Target, a phage-related protein from Persephonella (possibly a single domain of it): MAEILVLTDDKVYRLYILDSVVKDIDKLKDKRSIKSIKIGIGRLAERIPNKPEQWESIKGCENLFELKIKPYRLACYVKGMDILILHIWRVQKNMSKQKRVDIEKACRIAKEVKDEFEKLVRGI

Starting binder, a 118-residue nanobody (VHH): QVQLVQSGGGLVQAGGSLRLSCAASVRLRLLSAIGWYRQAPGKQRELVADIDTRGDTNYADSGKGRFTISRDNAKNTVYLQMNRLKPEDTAVYYCHAKDWIDGDENAWGQGTQVTVSS

Here is the predicted structure of the unmutated complex.
Amino acid sequence: MAEILVLTDDKVYRLYILDSVVKDIDKLKDKRSIKSIKIGIGRLAERIPNKPEQWESIKGCENLFELKIKPYRLACYVKGMDILILHIWRVQKNMSKQKRVDIEKACRIAKEVKDEFEKLVRGI
Amino acid sequence: QVQLVQSGGGLVQAGGSLRLSCAASVRLRLLSAIGWYRQAPGKQRELVADIDTRGDTNYADSGKGRFTISRDNAKNTVYLQMNRLKPEDTAVYYCHAKDWIDGDENAWGQGTQVTVSS
């Protein structure tokens, strides 16, 4: 079962992240990418971006959005002021099949964790 | 705000051993580094050992070969095993952690006295 970690709870948005995503970020070999991703996540706690080159809904998956931190994408499940980061992937040129696979994976993960996440948000 | 609660420490004769513990209020996964500093009277606080999220350890020369840092993720606790203690190891030992998302945020434990008699 995926572990949901509380990342911040004292900003405009409350951020949560799956333990697996933290591991995936820390495994990246490029320290600049790690730093850029962490900065982008931190900014999300203050404001959801409103430009499609930064933030876009994932079609076919309710309440699921892409946070775009080139060349990475983070799948974010949004419920009100609570945002769960549940998947990260790298987008490569001419790799549309892999992009589709990662979007489908994010949708599957969202379905698997939705009930646990909503319980955590309510404090039950 | 990460809180760190220390335990362990005390008085021990030279050549003895002590184990320091530090429990975090958050999952250790969300601390980019956690470890120990020490401060002897009249001296600057200095790194003793730390461990990062990958499990990579870093030891200061003064304790290398005698001190071992380890972690228990289930208990959100980090340990410093100190063997073959010397009077020079006498200091207040502080647990220290860096926040995963904001690396400029630092947390410090309350400190514990380690005294090594000759």

The site combined a helical surface of the target, including Asp19, Val22, Lys23, Ile25, Asp26, Lys38 and Ile41, with strand residues such as Leu5, Leu7 and Ile17 and the loop residue Glu3. The nanobody met it through Arg27, Arg29 and Leu30 in CDR1, Thr53 in CDR2, and Trp100 and Ile101 in CDR3. Numbering ran sequentially along each chain and followed no antibody scheme.

All structures and binding outcomes here were predicted, and none was measured. Each variant was made by mutating the incumbent, the best binder up to that point, and was compared with it.

Variant 1, p.Arg54Phe, replaced a CDR2 arginine that only grazed the target's Asp26. It came out behind in the prediction. Phe54 rested against Asp26, while the binder's Arg29 lost touch with the target's Leu5. An aromatic ring was probably a poorer neighbor for the carboxylate than a positive side chain.

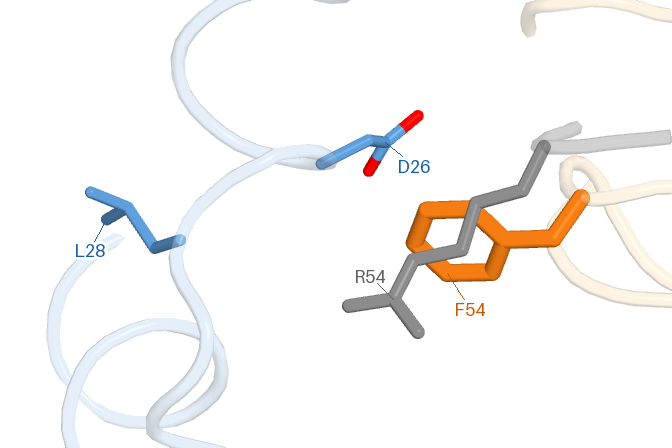
Close-up of p.Arg54Phe with target Asp26 and Leu28, showing the old side chain in gray, the new one in orange and target residues in blue. Here and below, any dashes link polar atoms that lie close in one sampled model; only those that persist from model to model count as bonds in the text.

Variant 2, p.Leu31Ile/p.Arg54Phe, paired that mutation with one at CDR1 Leu31, which had no consistent target contact. The pair underperformed in silico. Ile31 also stayed off the target, and Phe54 now lay against the target's Lys23, so the ring seemed to have no settled place.

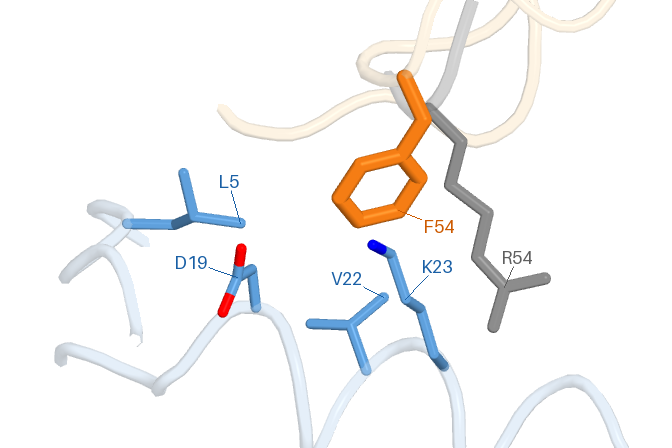
p.Arg54Phe with target Leu5, Asp19, Val22 and Lys23, the old binder overlaid on the new pose.

In variant 3, p.Trp100Ile changed a CDR3 tryptophan that nestled against the target's Leu7, Ile17, Val22, Ile25, Asp26 and Lys38. It also hydrogen-bonded to Asp26 and made a backbone hydrogen bond with Lys38. The variant came out far behind in the prediction, and the binder could not be placed reliably. Isoleucine kept the hydrophobic character but presumably missed the indole's broad surface and hydrogen-bond donor.

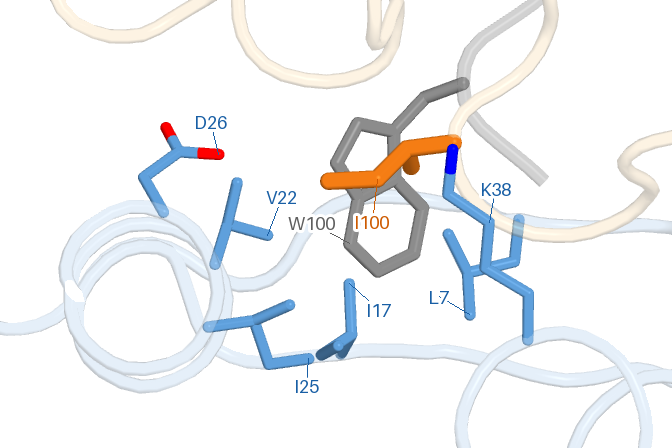
p.Trp100Ile with target Leu7, Ile17, Val22, Ile25, Asp26 and Lys38.

Variant 4 was p.Arg29Tyr/p.Leu30Asn/p.Thr53Phe/p.Ile101Tyr. Arg29 had lain along the target's Leu5, Val22 and Lys23, forming a salt bridge with Asp19 but bringing its charge close to that of Lys23. Leu30 had touched Leu5 and Leu7, Thr53 had hydrogen-bonded to Asp26, and Ile101 had met Leu7, Lys38 and Ile41. In silico the combination underperformed badly, leaving no trustworthy arrangement of the complex. A polar amide beside leucines and the added aromatic bulk were both plausible causes.

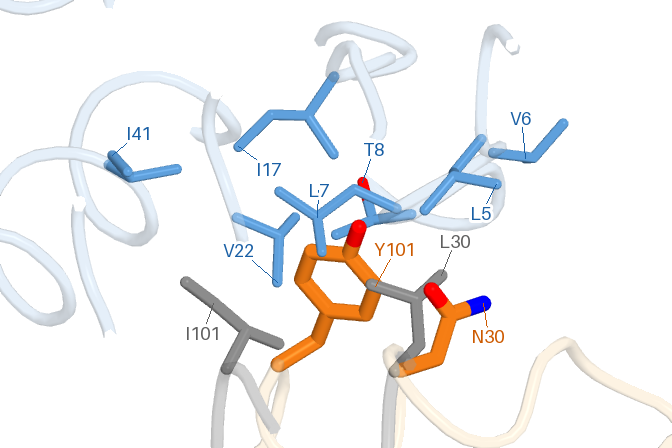
p.Ile101Tyr and p.Leu30Asn overlaid on the earlier pose, with target residues including Leu5, Leu7 and Ile41.

Variant 5 carried p.Arg29Tyr alone, replacing the arginine that spanned the target's Leu5, Asp19, Val22 and Lys23. The prediction put it behind the incumbent. Tyr29 retained only the Lys23 contact, suggesting that a rigid ring could not settle against Val22 as a flexible aliphatic chain had.

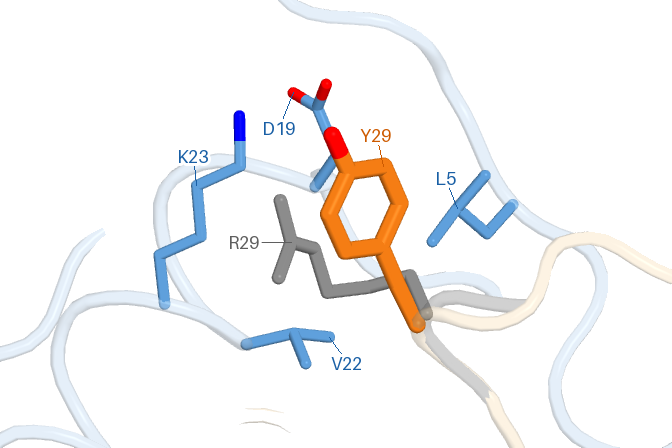
p.Arg29Tyr with target Leu5, Asp19, Val22 and Lys23.

Variant 6, p.Arg29Tyr/p.Thr53Ser, also trimmed the threonine that hydrogen-bonded to the target's Asp26. It underperformed the incumbent in silico. Ser53 kept the bond and the binder's Arg54 moved against Asp26, but Tyr29 again reached only Lys23. The binder's Leu30 lost Leu7, and Trp100 no longer pressed against Asp26. Keeping the hydroxyl apparently did not offset the tyrosine.

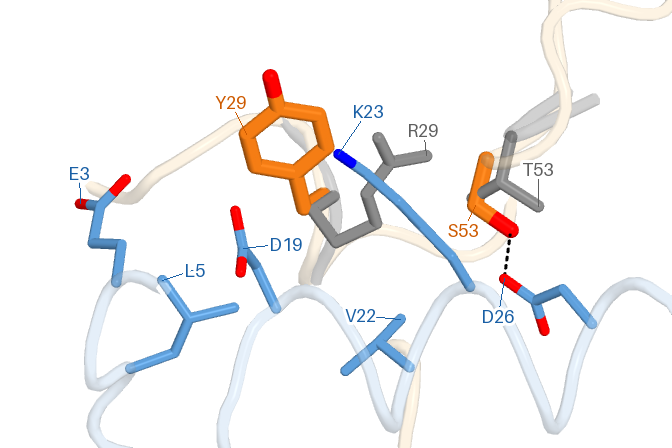
p.Arg29Tyr/p.Thr53Ser with target residues including Asp19, Val22, Lys23 and Asp26.

Variant 7, p.Arg27Lys/p.Arg29Asp/p.Thr53Ser/p.Ile101Phe, altered Arg27, which formed a salt bridge with the target's Glu3 and touched Leu5. It also changed the binder residues facing Asp19, Asp26 and Ile41, respectively. This set came out behind in the prediction. Lys27 and Ser53 preserved the old interactions, and Phe101 added the target's Gly42. Asp29, however, lost the arginine's contacts and placed a negative charge beside Asp19, making it the likeliest liability. Leu30 and Trp100 loosened as in variant 6.

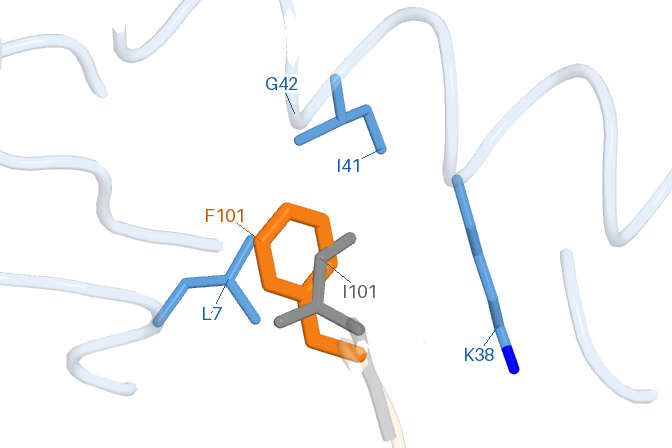
p.Ile101Phe with target Leu7, Lys38, Ile41 and Gly42.

In variant 8, p.Leu30Met/p.Ile101Val lengthened the residue on the target's Leu5 and Leu7 and shortened the one on Leu7, Lys38 and Ile41. The result was underperformance in silico. Met30 additionally reached Ile17 and Val22, Val101 kept the same partners, and the binder's Trp100 gained Ile41. These contacts did not explain the setback.

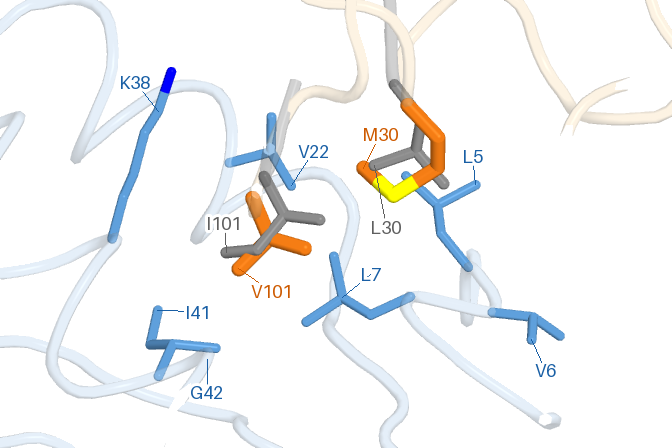
p.Leu30Met/p.Ile101Val with target residues including Leu5, Leu7, Val22 and Ile41.

Variant 9, p.Leu30Tyr, put an aromatic ring where leucine had met the target's Leu5 and Leu7. It finished behind in the prediction. Tyr30 touched Leu5 and Val22 and formed a backbone-to-backbone hydrogen bond with Val6. The binder's Arg29 gained a salt bridge with Asp10, but both CDR1 arginines left Leu5, and Arg27 lost Glu3. The ring seemed to have shifted the loop, at a cost the new bonds did not repay.

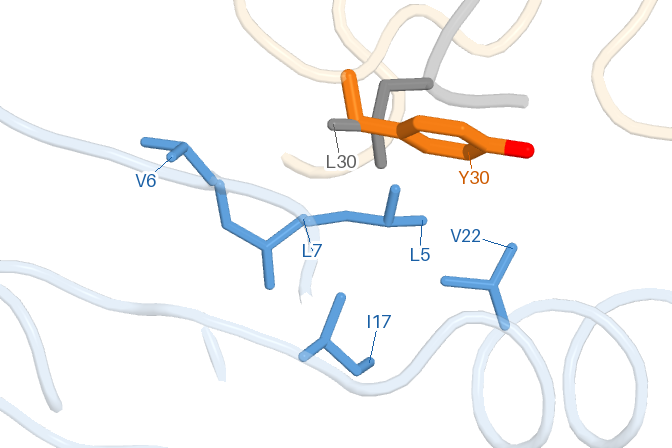
p.Leu30Tyr with target Leu5, Val6, Leu7, Ile17 and Val22.

Variant 10, p.Arg29Ile/p.Glu105Ile, replaced the arginine lying between the target's Asp19 and Lys23, along with a CDR3 glutamate that had no lasting target contact. It came out ahead in the prediction and became the incumbent. Ile29 sat against Val22 and Lys23, giving up Leu5 and the Asp19 salt bridge, and the binder's Leu30 lost Leu7. Covering Val22 without repelling Lys23 may have outweighed those losses. Ile105 stayed off the target, but an indirect contribution could not be excluded.

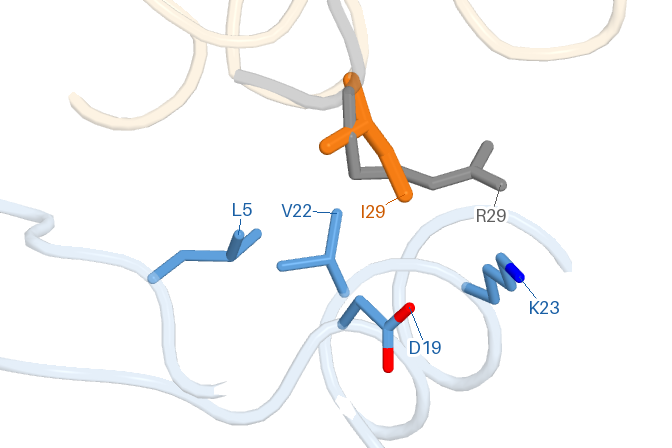
p.Arg29Ile with target Leu5, Asp19, Val22 and Lys23.

On that background, variant 11 introduced p.Ile101Phe at the position touching the target's Leu7, Lys38 and Ile41. It ran about level in the prediction and was not kept. Phe101 held those contacts and added Thr8 and Gly42, so there appeared to be room for a ring but little reward for it.

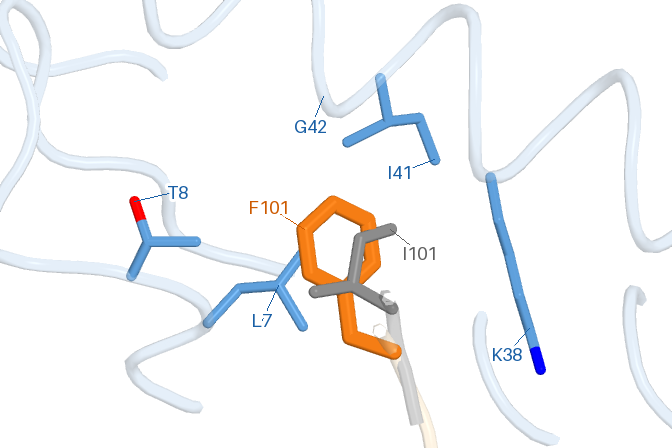
p.Ile101Phe with target Leu7, Thr8, Lys38, Ile41 and Gly42.

Variant 12, p.Trp100Asp, exchanged the indole lying among the target's Leu7, Ile17, Val22 and Ile25 for a short acid. It underperformed heavily in silico, and no dependable binding mode emerged. Aspartate would probably have left those hydrophobic residues uncovered while repelling Asp26.

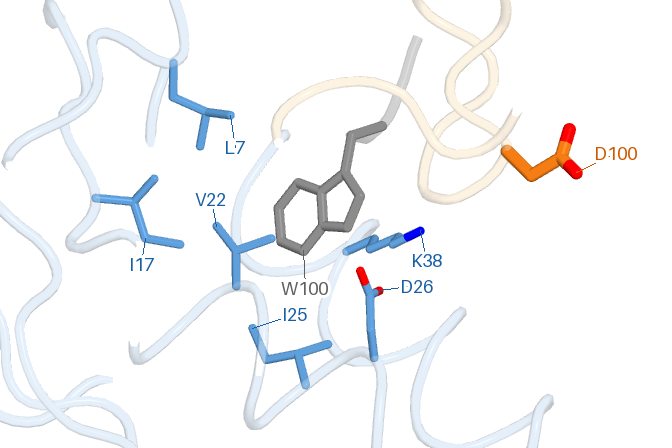
p.Trp100Asp overlaid on the earlier pose, with target Leu7, Ile17, Val22, Ile25, Asp26 and Lys38.

Variant 13 was p.Arg27Ser/p.Ser32Trp/p.Arg54Asn/p.Trp100Gln. Arg27 had paired with the target's Glu3, CDR1 Ser32 had brushed Lys38, Arg54 had grazed Asp26, and Trp100 had covered the hydrophobic patch. The prediction placed the variant far behind, with its position on the target uncertain. Glutamine could donate a hydrogen bond but lacked the indole's surface, which might have been enough, though the other mutations could also have contributed.

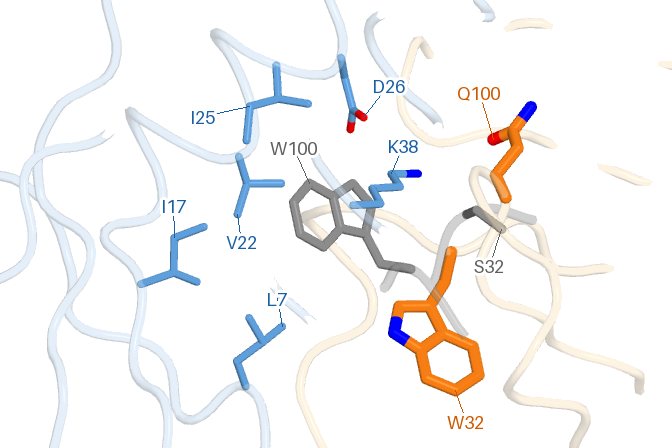
p.Trp100Gln and p.Ser32Trp overlaid on the earlier pose, with target residues including Ile25, Asp26 and Lys38.

Variant 14, p.Ile29Tyr/p.Leu30Ile, changed the CDR1 residues resting on the target's Val22 and Lys23 and on Leu5, respectively. It underperformed by a wide margin in silico and yielded no credible complex. Tyr29 had already fared poorly, and a beta-branched neighbor may have further constrained the loop.

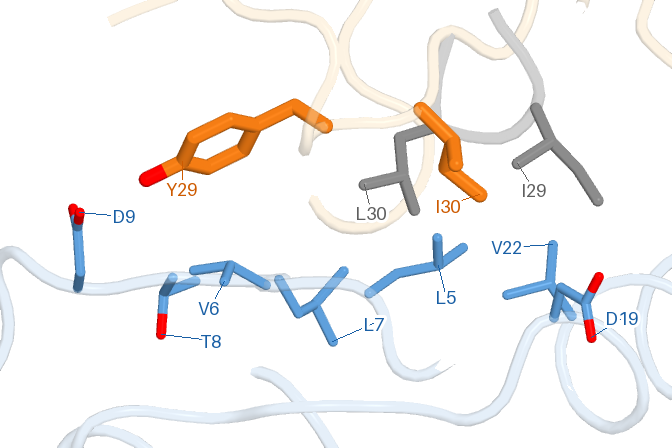
p.Ile29Tyr/p.Leu30Ile overlaid on the earlier pose, with target residues including Leu5, Leu7, Asp19 and Val22.

In variant 15, p.Thr53Val/p.Trp100Glu replaced both side chains that hydrogen-bonded to the target's Asp26, including the one covering the hydrophobic patch. This pair came out far behind in the prediction, without a reliable placement. Valine had no donor, and glutamate would have brought like charge toward Asp26, so either could have hurt.

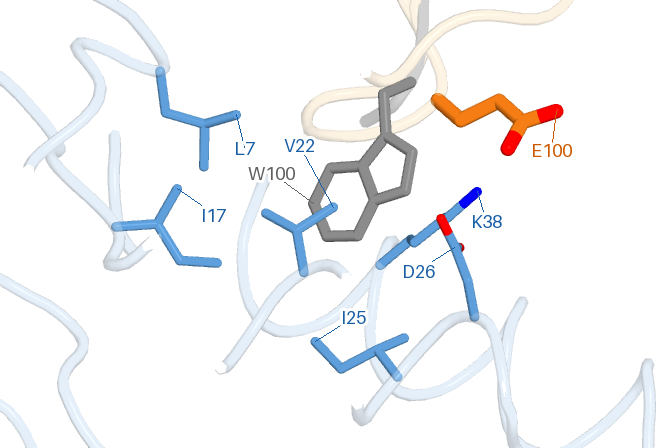
p.Trp100Glu overlaid on the earlier pose, with target Leu7, Ile17, Val22, Ile25, Asp26 and Lys38.

Variant 16, p.Arg27Phe, removed the charge that paired with the target's Glu3. In silico it underperformed severely, and the binder's orientation was left in doubt. The salt bridge may have helped anchor CDR1, or the ring may have fitted the loop poorly.

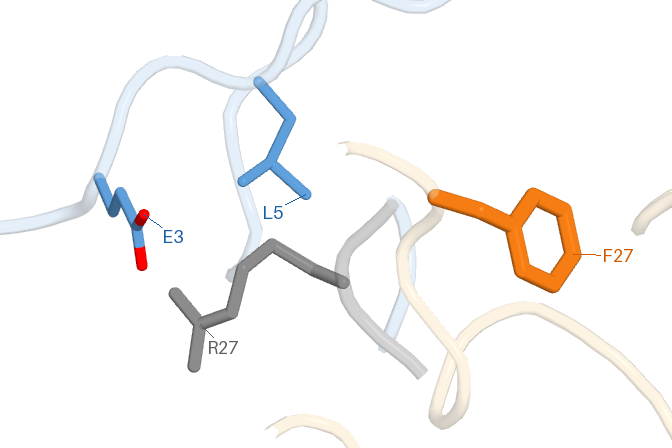
p.Arg27Phe overlaid on the earlier pose, with target Glu3 and Leu5.

Variant 17, p.Ile101Leu, moved the branch point of the side chain touching the target's Leu7, Lys38 and Ile41. It outperformed the incumbent in silico and took its place. Leu101 had the same partners, so the contacts did not explain the gain, though a closer fit in shape was possible.

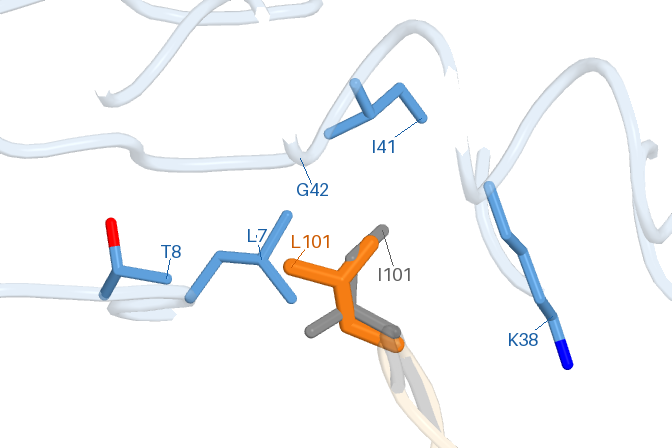
p.Ile101Leu with target Leu7, Thr8, Lys38, Ile41 and Gly42.

Variant 18 added p.Ser32Glu/p.Thr53Lys/p.Arg54Phe/p.Gly103Ser. Thr53 had hydrogen-bonded to the target's Asp26, while Ser32, Arg54 and CDR3 Gly103 had no consistent contacts in this background. The set came out ahead in the prediction and was kept. Glu32 formed a salt bridge with the target's Lys38, though it sat near the like charge of Asp26. Lys53 lay against Asp26 and formed a salt bridge with it, while Trp100 eased away from that residue but kept its hydrogen bond. Phe54 and Ser103 stayed off the target. The complementary charges were the likely benefit, although no variant isolated them.

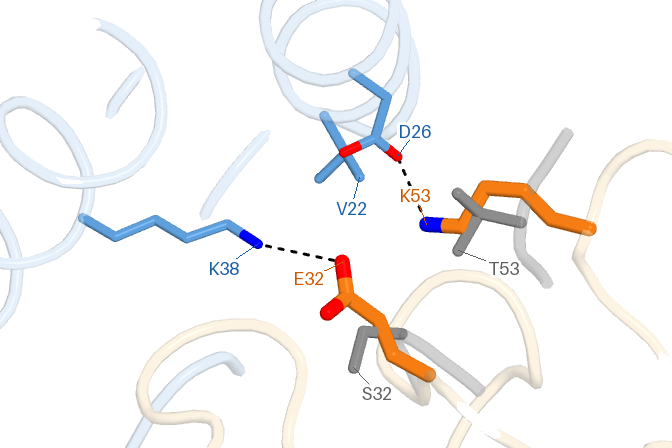
p.Thr53Lys and p.Ser32Glu with target Val22, Asp26 and Lys38.

The best design overall was variant 18, which differed from the start by p.Arg29Ile/p.Ser32Glu/p.Thr53Lys/p.Arg54Phe/p.Ile101Leu/p.Gly103Ser/p.Glu105Ile. It came out far ahead of the starting nanobody in the prediction, with a confidently modelled interface.

Final sequence: QVQLVQSGGGLVQAGGSLRLSCAASVRLILLEAIGWYRQAPGKQRELVADIDKFGDTNYADSGKGRFTISRDNAKNTVYLQMNRLKPEDTAVYYCHAKDWLDSDINAWGQGTQVTVSS

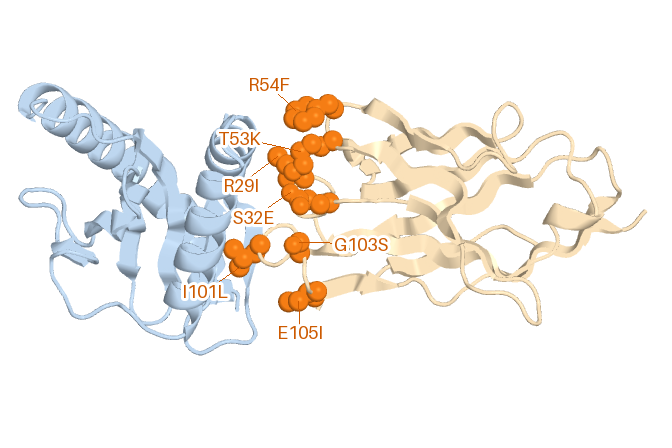
The whole final complex, with the target pale blue, the binder pale orange and side chains that differ from the start as orange spheres.

The predictions favored a hydrophobic center with matched charges around it. The center called for tryptophan at binder position 100, covering the target's Leu7, Ile17, Val22 and Ile25 and hydrogen-bonding to Asp26. Leucine was preferred at 101, against Leu7, Lys38 and Ile41, and at 30, against Leu5. At 29, isoleucine on Val22 and Lys23 was favored as part of a pair of mutations. Around the edge, the predictions favored a positive residue at 27 for the target's Glu3 and, within a combined change, lysine at 53 for Asp26 and glutamate at 32 for Lys38.

They disfavored every replacement tried for Trp100, phenylalanine at 27, tyrosine at 29 or 30, and the variant with an acid at 29 beside Asp19. Phenylalanine at 54 was a drawback alone and was carried forward only alongside other mutations. Reaching more target residues, as Met30 and Phe101 did, was no assurance of better predicted binding.